Mutating an antibody Fv against bacterial cytidine deaminase

The target is a bacterial cytidine deaminase, an enzyme that converts cytidine to uridine. The site is the exposed face of a helix near its N-terminus, together with the strands and loops on either side.

Target sequence: MAQLDVNTLIGAAIAARNLAYAPYSRFQVGAAVLSSSGRIFSGGNIENASYPLAMCAERVAIYSAYAAGECELQALAVVTPTSDVASPCGACRQVILELAPHARIILLNLTGAIRYTSPNELLPYGFGPAQLNDQ

Starting Fv: VH: QVQLVQSGAEVKKPGSSVKVSCKASGGNFRLSTIHWVRQAPGQGLEWMGEILLILGESDYNQRFKGRVTITADESTSTAYMELSSLRSEDTAVYYCARTGLENPPYRFDIWGQGTLVTVSS VL: DIVMTQTPLSLSVTPGQPASISCRSSQSLVNSNGNTNLHWYLQKPGQSPQLLIYEASKRFSGVPDRFSGSGSGTDFTLKISRVEAEDVGVYYCMQSFEYPFTFGQGTKLEIK

The two are predicted to dock like this:
């Protein structure tokens, strides 16, 4: 992945925090994905008064790429307004494992703390398409 | 709010090297890309390369490959550009410039004051 | 490398009159996301360059309304609706579509 693409991806994730609908928590997360064609899709978390209906920023970004027919994802950046770098929730880890299985995962905050990881590191022993095919 | 302050002018002999510093104050250093741009006397601007600070990774203009090294020291919020095997045509003002990651188009919104490097025998 | 060609290389303008500077790239600067990777800088005498316009048409913070940018693909224009004394200097276009980033030759603006 070219350095120009990484810079653009991280910037898109930071800006995507402004797209968040988070009136209940005030916790604005931004995420962006880079597809193999060089396109970037981003989103902020979207809350709901019925909390189980909320949607994480990571999933908004990934689903937006899939809805545009861009299914080969090279990288995902997630920006949280935390003092330490926050990790994706379990549901997001499962979505990442299946829909962005080869993506480089970049987790950062607003002070420049950064953590690199992979879908397999986020969800070791996860259930995915390979497990279904083995049946 | 972000300011870039560069090291002072230098006079160098052909064949030597020079290391110019660029100290950032204000803002978040790691959320920056620092670029180096030079300007020979009476000439235009030439991009030399950059460092993406959050990754610590550099990219270079092929015209300078092998002679330019761009690095940074986070503890002092300082970026460096080292140019080796100096020639008289390397006489120029060397600028550092910043792109903030929060503004993802590669636009150089903050510039240092410039450092004159003179190469003469 | 993408070649950036500016015209004219020098321009003398009576205060209060308009000015127009052209920049042409050797290939399209529009990326797959639809963004135009063209930026304009002004270098006033004895100063470092400063950003005026980014993404062809967007004014940077603090830049007066009399500056405007336009263009598509490979042909770009910077316009100053009413030139003032403080606008003197050299104007550069720059592409950030691909490495190495490249600048136009510069256009020197002077007051008659």
């Amino acid at each position: 992945m070219a350095q120009l693409d990484v810079n653009t991806l991280i910037g898109a994730a930071i800006a995507a925090r402004n797209l968040a609908y988070a009136p209940y928590s005030r916790f604005q997360v931004g995420a962006a994905v880079l597809s193999s064609s060089g396109r970037i899709f981003s989103g902020g978390n979207i809350e709901n008064a019925s909390y189980p209906l909320a949607m994480c920023a990571e999933r908004v970004a990934i689903y937006s790429a899939y809805a545009a027919g861009e299914c080969e994802l090279q990288a995902l950046a997630v920006v949280t307004p935390t003092s330490d770098v926050a990790s994706p929730c379990g549901a997001c880890r499962q979505v990442i494992l299946e829909l962005a299985p080869h993506a480089r995962i970049i987790l950062l905050n607003l002070t420049g703390a950064i953590r690199y990881t992979s879908p397999n590191e986020l969800l070791p022993y996860g259930f995915g398409p390979a497990q279904l095919n083995d049946q | 709010q972000v300011q870039l302050v560069q090291s002072g002018a230098e006079v160098k002999k052909p064949g030597s090297s020079v290391k110019v510093s660029c100290k950032a104050s204000g803002g978040n250093f790691r959320l920056s890309t620092i670029h180096w741009v030079r300007q020979a006397p009476g000439q235009g601007l030439e991009w030399m390369g950059e460092i993406l600070l959050i990754l610590g990774e550099s990219d270079y203009n092929q015209r300078f490959k092998g002679r330019v090294t761009i690095t940074a020291d986070e503890s002092t919020s300082t970026a460096y550009m080292e140019l080796s095997s100096l020639r008289s045509e390397d006489t120029a003002v060397y600028y550092c410039a910043r792109t903030g990651l929060e503004n993802p188009p590669y636009r150089f919104d903050i510039w240092g004051q410039g450092t004159l490097v003179t190469v003469s025998s | 490398d993408i070649v950036m060609t500016q015209t004219p290389l020098s321009l003398s303008v009576t205060p209060g009159q308009p000015a127009s500077i052209s920049c042409r790239s050797s290939q399209s600067l529009v990326n797959s996301n639809g963004n135009t990777n063209l930026h304009w800088y002004l270098q006033k005498p004895g100063q470092s360059p400063q950003l005026l316009i980014y993404e062809a048409s967007k004014r940077f913070s603090g830049v007066p309304d009399r500056f405007s940018g336009s263009g598509s693909g490979t042909d770009f224009t910077l316009k100053i609706s009413r030139v003032e004394a403080e606008d003197v200097g050299v104007y550069y276009c720059m592409q950030s579509f691909e490495y190495p980033f490249t600048f136009g030759q510069g256009t020197k603006l002077e007051i008659k």

Numbering is sequential along each chain and follows no antibody scheme. All structures and binding outcomes here are computed, and none is measured.

In the starting model, heavy T33 and Y106 hydrogen-bond to target N7 on the helix, heavy E50 and E57 bond to target Q3, and light Y99 and F101 cover target L4. The first two heavy-chain CDRs also reach the target's L108 to Y116 segment, while CDR-L1 meets target G38 to I40. Each mutant is compared with the reference, the best design so far, which is initially this Fv.

1. Heavy E57Y + heavy D59T + heavy L101H + light F97Y. Heavy E57 makes a backbone hydrogen bond with target Q3. The others only graze the target: heavy D59 at Q3, light F97 at L4, and heavy L101 along N7, I10, G11 and I14. The predicted effect on binding is a large impairment, and the reference stays. The mutant has no reliable pose, so its contacts cannot be read, and no single mutation can be blamed.

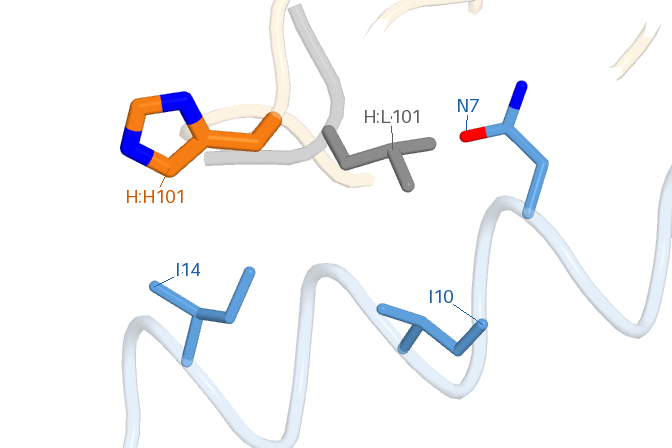
Heavy L101H laid onto the reference pose near target N7, I10 and I14, with the old side chain gray, the new one orange and target residues blue. Dashes in these pictures mark polar contacts in a single prediction; some don't hold up in repeat predictions, and the text doesn't count them.

2. Heavy L101S. This changes only the leucine that brushes target N7, I10, G11 and I14. With serine in place, the Fv is predicted to bind worse, and leucine is retained. Again the pose is uncertain. That stretch of helix is largely nonpolar, so even a loosely fitted leucine may shield it in a way a small polar residue cannot.

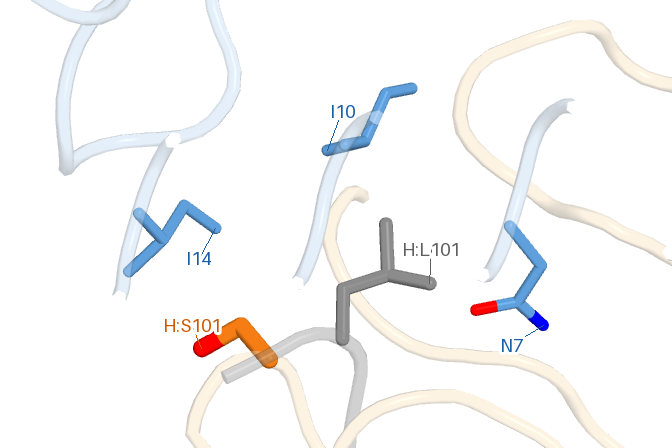
Heavy L101S laid onto the reference pose beside target N7, I10 and I14.

3. Heavy N28Q + heavy L31Q + heavy S58T + light N33W. Heavy N28 bonds to the backbone of target T111, heavy L31 rests on target L110 and G112, and heavy S58 skims target Q3. Light N33 lies against target R39 and bonds to the backbone of target I40. Swapping in these four is expected to leave a far weaker binder, so they are dropped. No dependable pose emerges. Disturbed backbone bonds, a lost hydrophobic contact or the bulk of tryptophan could each contribute.

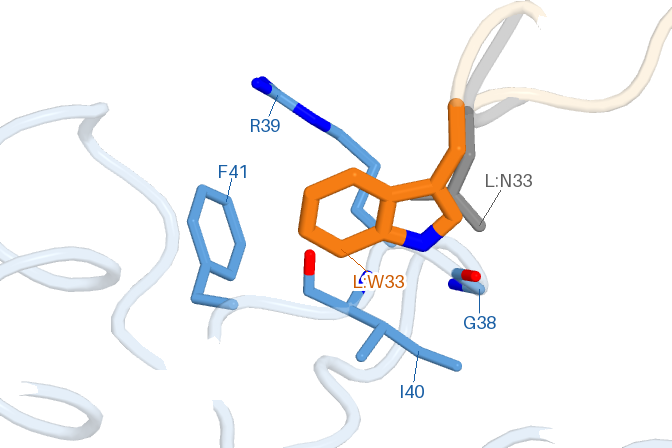
Light N33W laid onto the reference pose by target G38, R39, I40 and F41.

4. Heavy S32Y + heavy E57M + heavy Y106H + light S32P. Heavy S32 has no persistent contact, and heavy E57 has its backbone bond with target Q3. Heavy Y106 covers target L4 and N7 and bonds to the latter, while light S32 bonds to the backbone of target G38. The computed result is a severe impairment, leaving the reference unchanged. The complex is too uncertain to show which mutation is responsible.

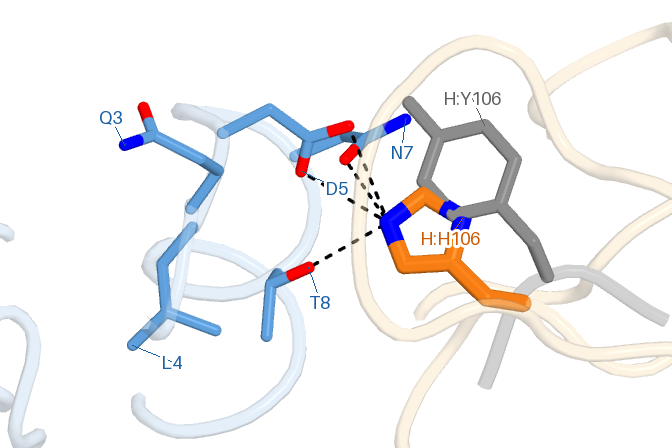
Heavy Y106H with target Q3, L4, D5, N7 and T8.

5. Heavy Y106H. The tyrosine over target L4 and N7 now changes alone. With histidine there, the Fv is predicted to bind about the same, and the reference stands. Histidine keeps both packing contacts but loses the hydrogen bond to target N7. That bond therefore seems dispensable, and this mutation alone does not account for mutant 4.

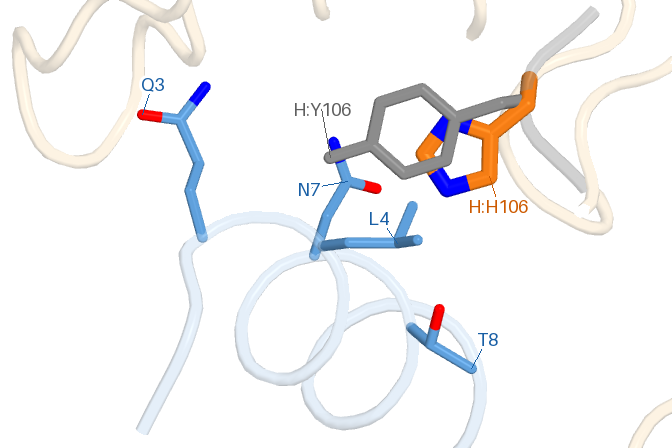
Heavy Y106H beside target Q3, L4, N7 and T8.

6. Heavy T33I. This CDR-H1 threonine hydrogen-bonds to target N7. Swapping in isoleucine is predicted to give a stronger binder, which becomes the reference. Isoleucine packs against target N7 in place of the bond. The contacts around target Q3 shift too: heavy D59 moves against it, while heavy E50 and E57 lose their bonds to it and heavy L52 its packing. A likely reading is that nonpolar cover for target N7 is worth more at this position than a hydroxyl, though the neighbouring shifts may contribute.

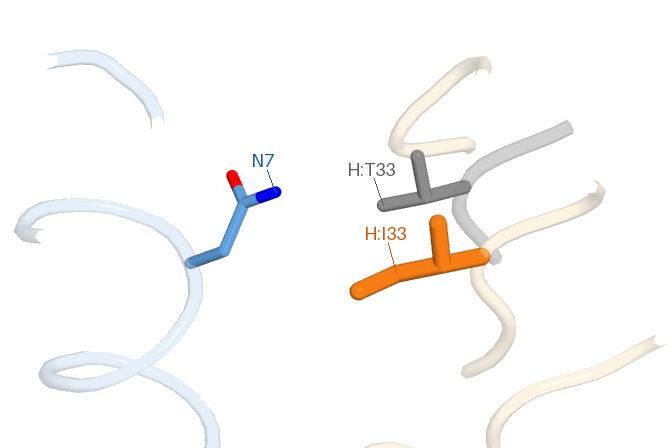
Heavy T33I next to target N7.

7. Heavy L55Y. In the current reference this CDR-H2 leucine lies on target I114 and Y116. The modelled effect is a large loss of binding, so leucine stays. The mutant cannot be placed with confidence. Tyrosine is longer, more rigid and polar at its tip, and it may not fit where the target's strand meets the helix.

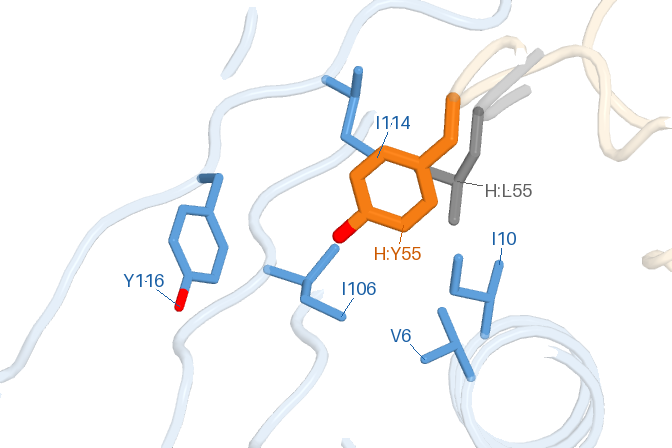
Heavy L55Y among target V6, I10, I106, I114 and Y116.

8. Heavy L52S + heavy P104I + heavy Y106H + light S32P. In the reference, heavy L52 rests on target N7, heavy P104 has no lasting contact, heavy Y106 covers target L4 and N7 with a bond to N7, and light S32 leans on target R39. With all four in place, the Fv is predicted to bind better, and the set is carried forward alongside heavy T33I. Heavy S52 now hydrogen-bonds to target N7, heavy I104 reaches target T8, heavy H106 stays on target L4, and light P32 spans target G38 and R39. Elsewhere, heavy E50 switches its bond from target N7 to Q3, heavy L55 moves from target Y116 to V6, heavy L101 closes on target N7, and heavy I54 leaves target L108. The serine bond and the added nonpolar packing are both plausible sources of the gain, but neither is isolated. Only the histidine has been tested alone, and it was neutral in the starting Fv.

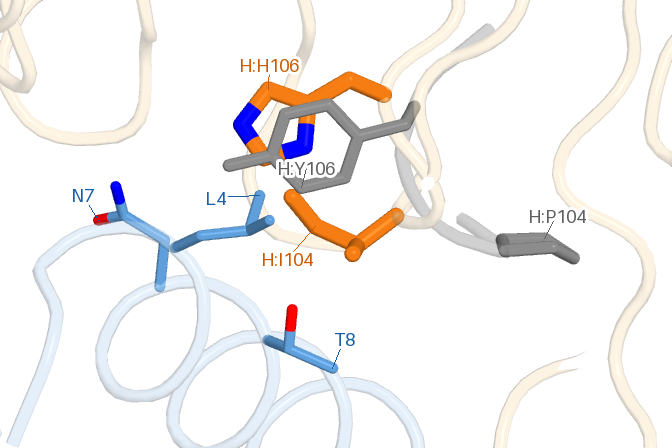
Heavy Y106H and heavy P104I with target L4, N7 and T8.

9. Heavy S58T. The serine sits at the rim, just within reach of target Q3. Swapping in threonine is expected to leave an equally good binder, so the reference is kept. Threonine makes the same glancing contact, and its extra methyl group apparently finds little to do.

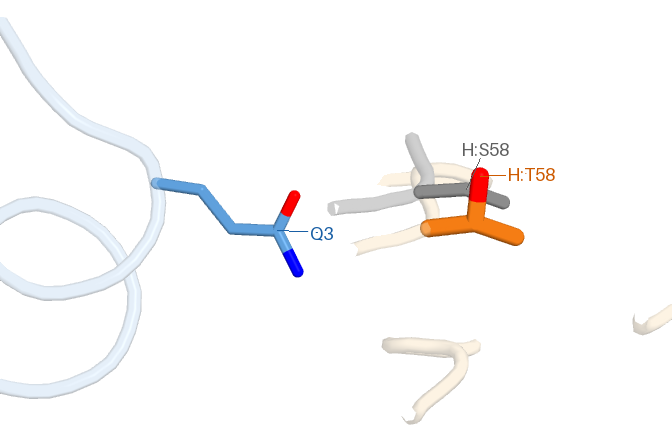
Heavy S58T near target Q3.

10. Heavy E57D + heavy D59N + heavy L101E + light P32N. Heavy E57 and D59 only brush target Q3, whereas heavy L101 sits against target N7 and light P32 against target G38 and R39. The prediction is a large impairment, and the set is discarded. There is no trustworthy pose. A charge at heavy 101 is a reasonable suspect, given the serine result there, but the other mutations cannot be excluded.

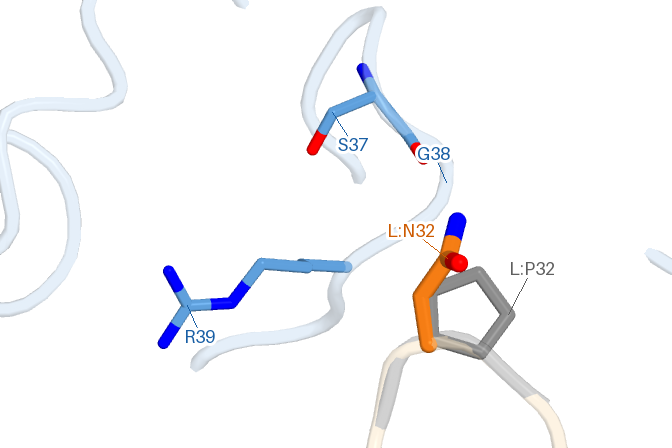
Light P32N laid onto the reference pose beside target S37, G38 and R39.

11. Heavy L55F + heavy S58G + heavy L101H + heavy E102D. The two leucines contact target V6 and N7 respectively, while heavy S58 grazes target Q3 and heavy E102 grazes target G11 and I14. With these in place, the Fv is computed to bind far worse, and the reference holds. The pose is again unresolved. Both leucine positions have already proved sensitive on their own, so rings there may fit poorly, although this mutant cannot apportion the loss.

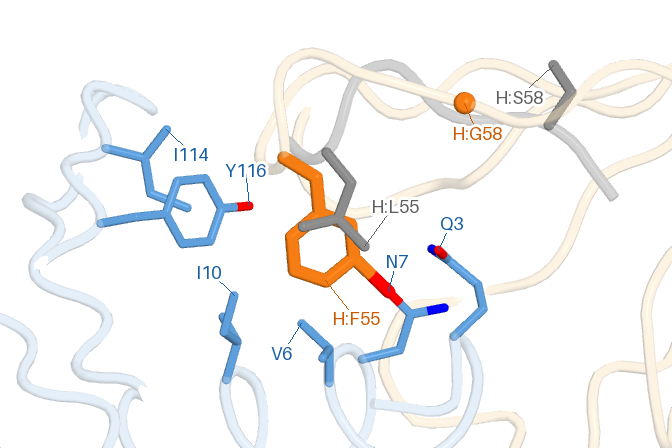
Heavy L55F and heavy S58G with target Q3, V6, N7, I10, I114 and Y116.

12. Heavy G100L. This CDR-H3 glycine makes no consistent contact with the target. Swapping in leucine is predicted to give a stronger binder, and it joins the reference. The leucine makes no consistent contact either, but the rest of the loop changes its footing. Heavy E102 now packs against target I14, heavy I104 extends over target G11 and A12, and heavy H106 releases target L4. The benefit is presumably indirect, with leucine restricting a flexible backbone or supporting the loop from behind.

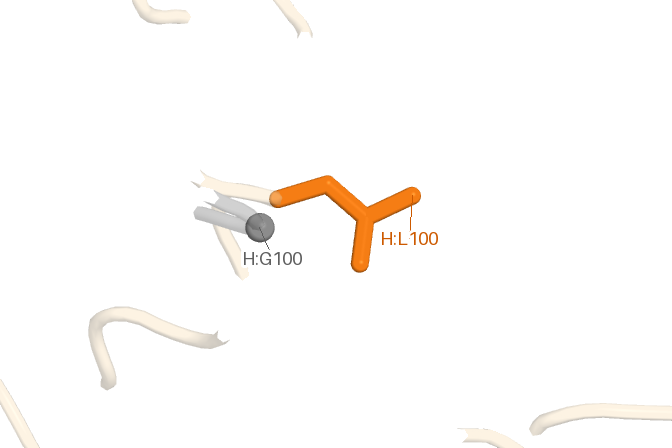
Heavy G100L, with no target residue close enough to be drawn.

13. Heavy L101A. In the reference this leucine lies against target N7. The predicted effect is a large impairment, so leucine remains. Alanine only skims target N7, G11 and I14. Heavy I54 slides from target G112 and I114 to I10, heavy I104 loses target G11, and heavy R30 picks up target T111. Since alanine and serine both do worse, nonpolar character alone seems insufficient, and the leucine's bulk probably helps seat the Fv on the helix.

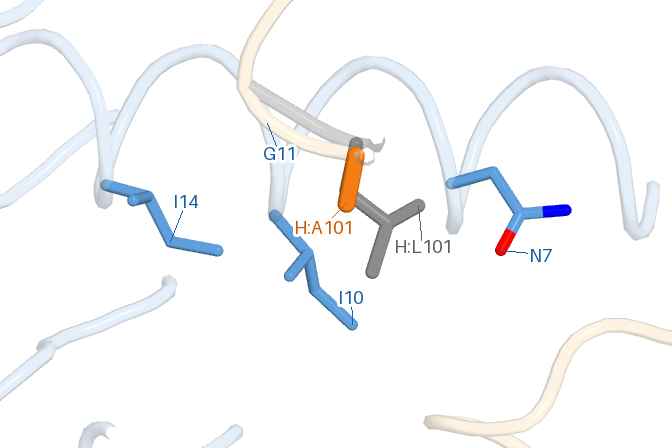
Heavy L101A facing target N7, I10, G11 and I14.

14. Heavy S52D. The serine hydrogen-bonds to target N7. With aspartate in place, the Fv is predicted to bind far worse, and serine is kept. Aspartate still makes the bond. Heavy I104, however, trades target G11 and A12 for N7, heavy H106 loses its packing on target N7, and light N33 gains target R39. Uncharged leucine and serine have both been accommodated here, so the likely cost is a partly buried carboxylate, perhaps aggravated by nearby heavy E50.

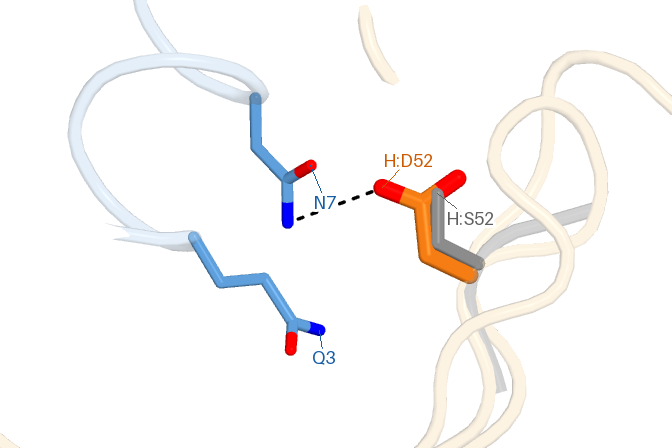
Heavy S52D beside target Q3 and N7.

15. Heavy I104T. The isoleucine lies across target T8, G11 and A12. For predicted binding this is a wash, and the reference keeps isoleucine. Threonine holds only target T8, suggesting that a smaller branched side chain suffices. It also cautions against explaining mutants 12 to 14 simply by contacts gained or lost at target G11 and A12.

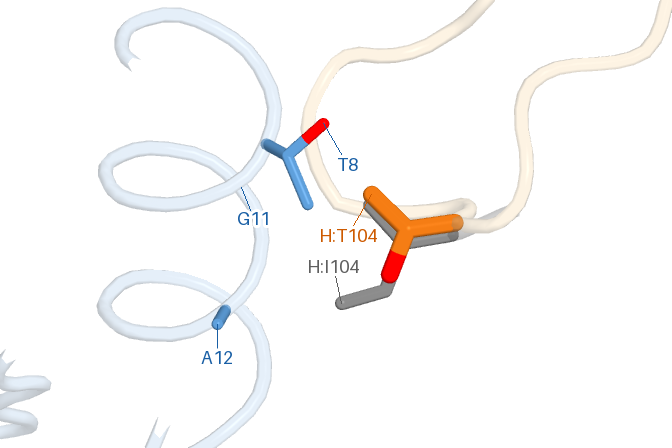
Heavy I104T with target T8, G11 and A12.

The best design overall is mutant 12, which carries heavy T33I + heavy L52S + heavy G100L + heavy P104I + heavy Y106H + light S32P. It is predicted to bind far better than the starting Fv, and its interface is modelled with confidence.

Final Fv: VH: QVQLVQSGAEVKKPGSSVKVSCKASGGNFRLSIIHWVRQAPGQGLEWMGEISLILGESDYNQRFKGRVTITADESTSTAYMELSSLRSEDTAVYYCARTLLENIPHRFDIWGQGTLVTVSS VL: DIVMTQTPLSLSVTPGQPASISCRSSQSLVNPNGNTNLHWYLQKPGQSPQLLIYEASKRFSGVPDRFSGSGSGTDFTLKISRVEAEDVGVYYCMQSFEYPFTFGQGTKLEIK

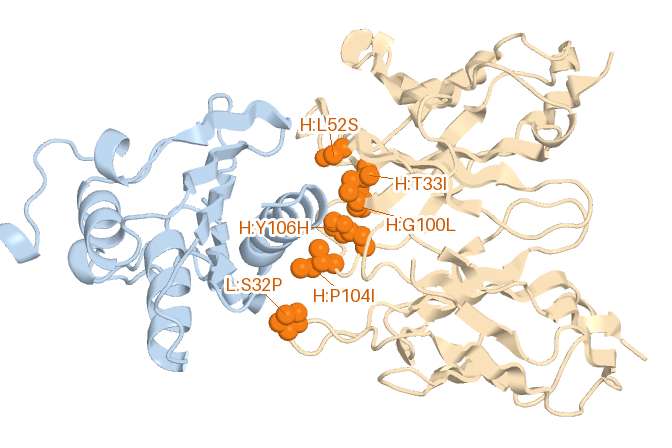
The whole final complex, with the target pale blue, the Fv pale orange and the side chains that differ from the start as orange spheres.

The predictions favor a binder that surrounds target N7 with mostly nonpolar packing and an uncharged hydrogen-bond partner. That means isoleucine at heavy 33, a full-sized leucine at heavy 101 and serine at heavy 52, though the serine's benefit is seen only within a group. Leucine is also favored over glycine at heavy 100, apparently for shaping CDR-H3. There is latitude at heavy 106 for tyrosine or histidine, at heavy 104 for isoleucine or threonine, and at heavy 58 for serine or threonine.

Around this centre, the favored model places heavy L55 on target V6, heavy E50 in a bond with target Q3, light Y99 and F101 on target L4, and heavy E102 against target I14 and A15. On one flank, heavy N28 and R30 bond to the target backbone at L110 and G112, with heavy L31 and I54 adding aliphatic packing. On the other, light P32 covers target G38 and R39, and light N33 bonds to the backbone of target I40. Of these, only heavy 55 is tested alone, so the rest are modelled contacts whose necessity is unknown.

The predictions argue against shrinking heavy 101 or making it polar, against aspartate at heavy 52, and against tyrosine, and possibly other aromatics, at heavy 55. At this site they appear to reward fit and suitable polarity more than the survival of any one hydrogen bond.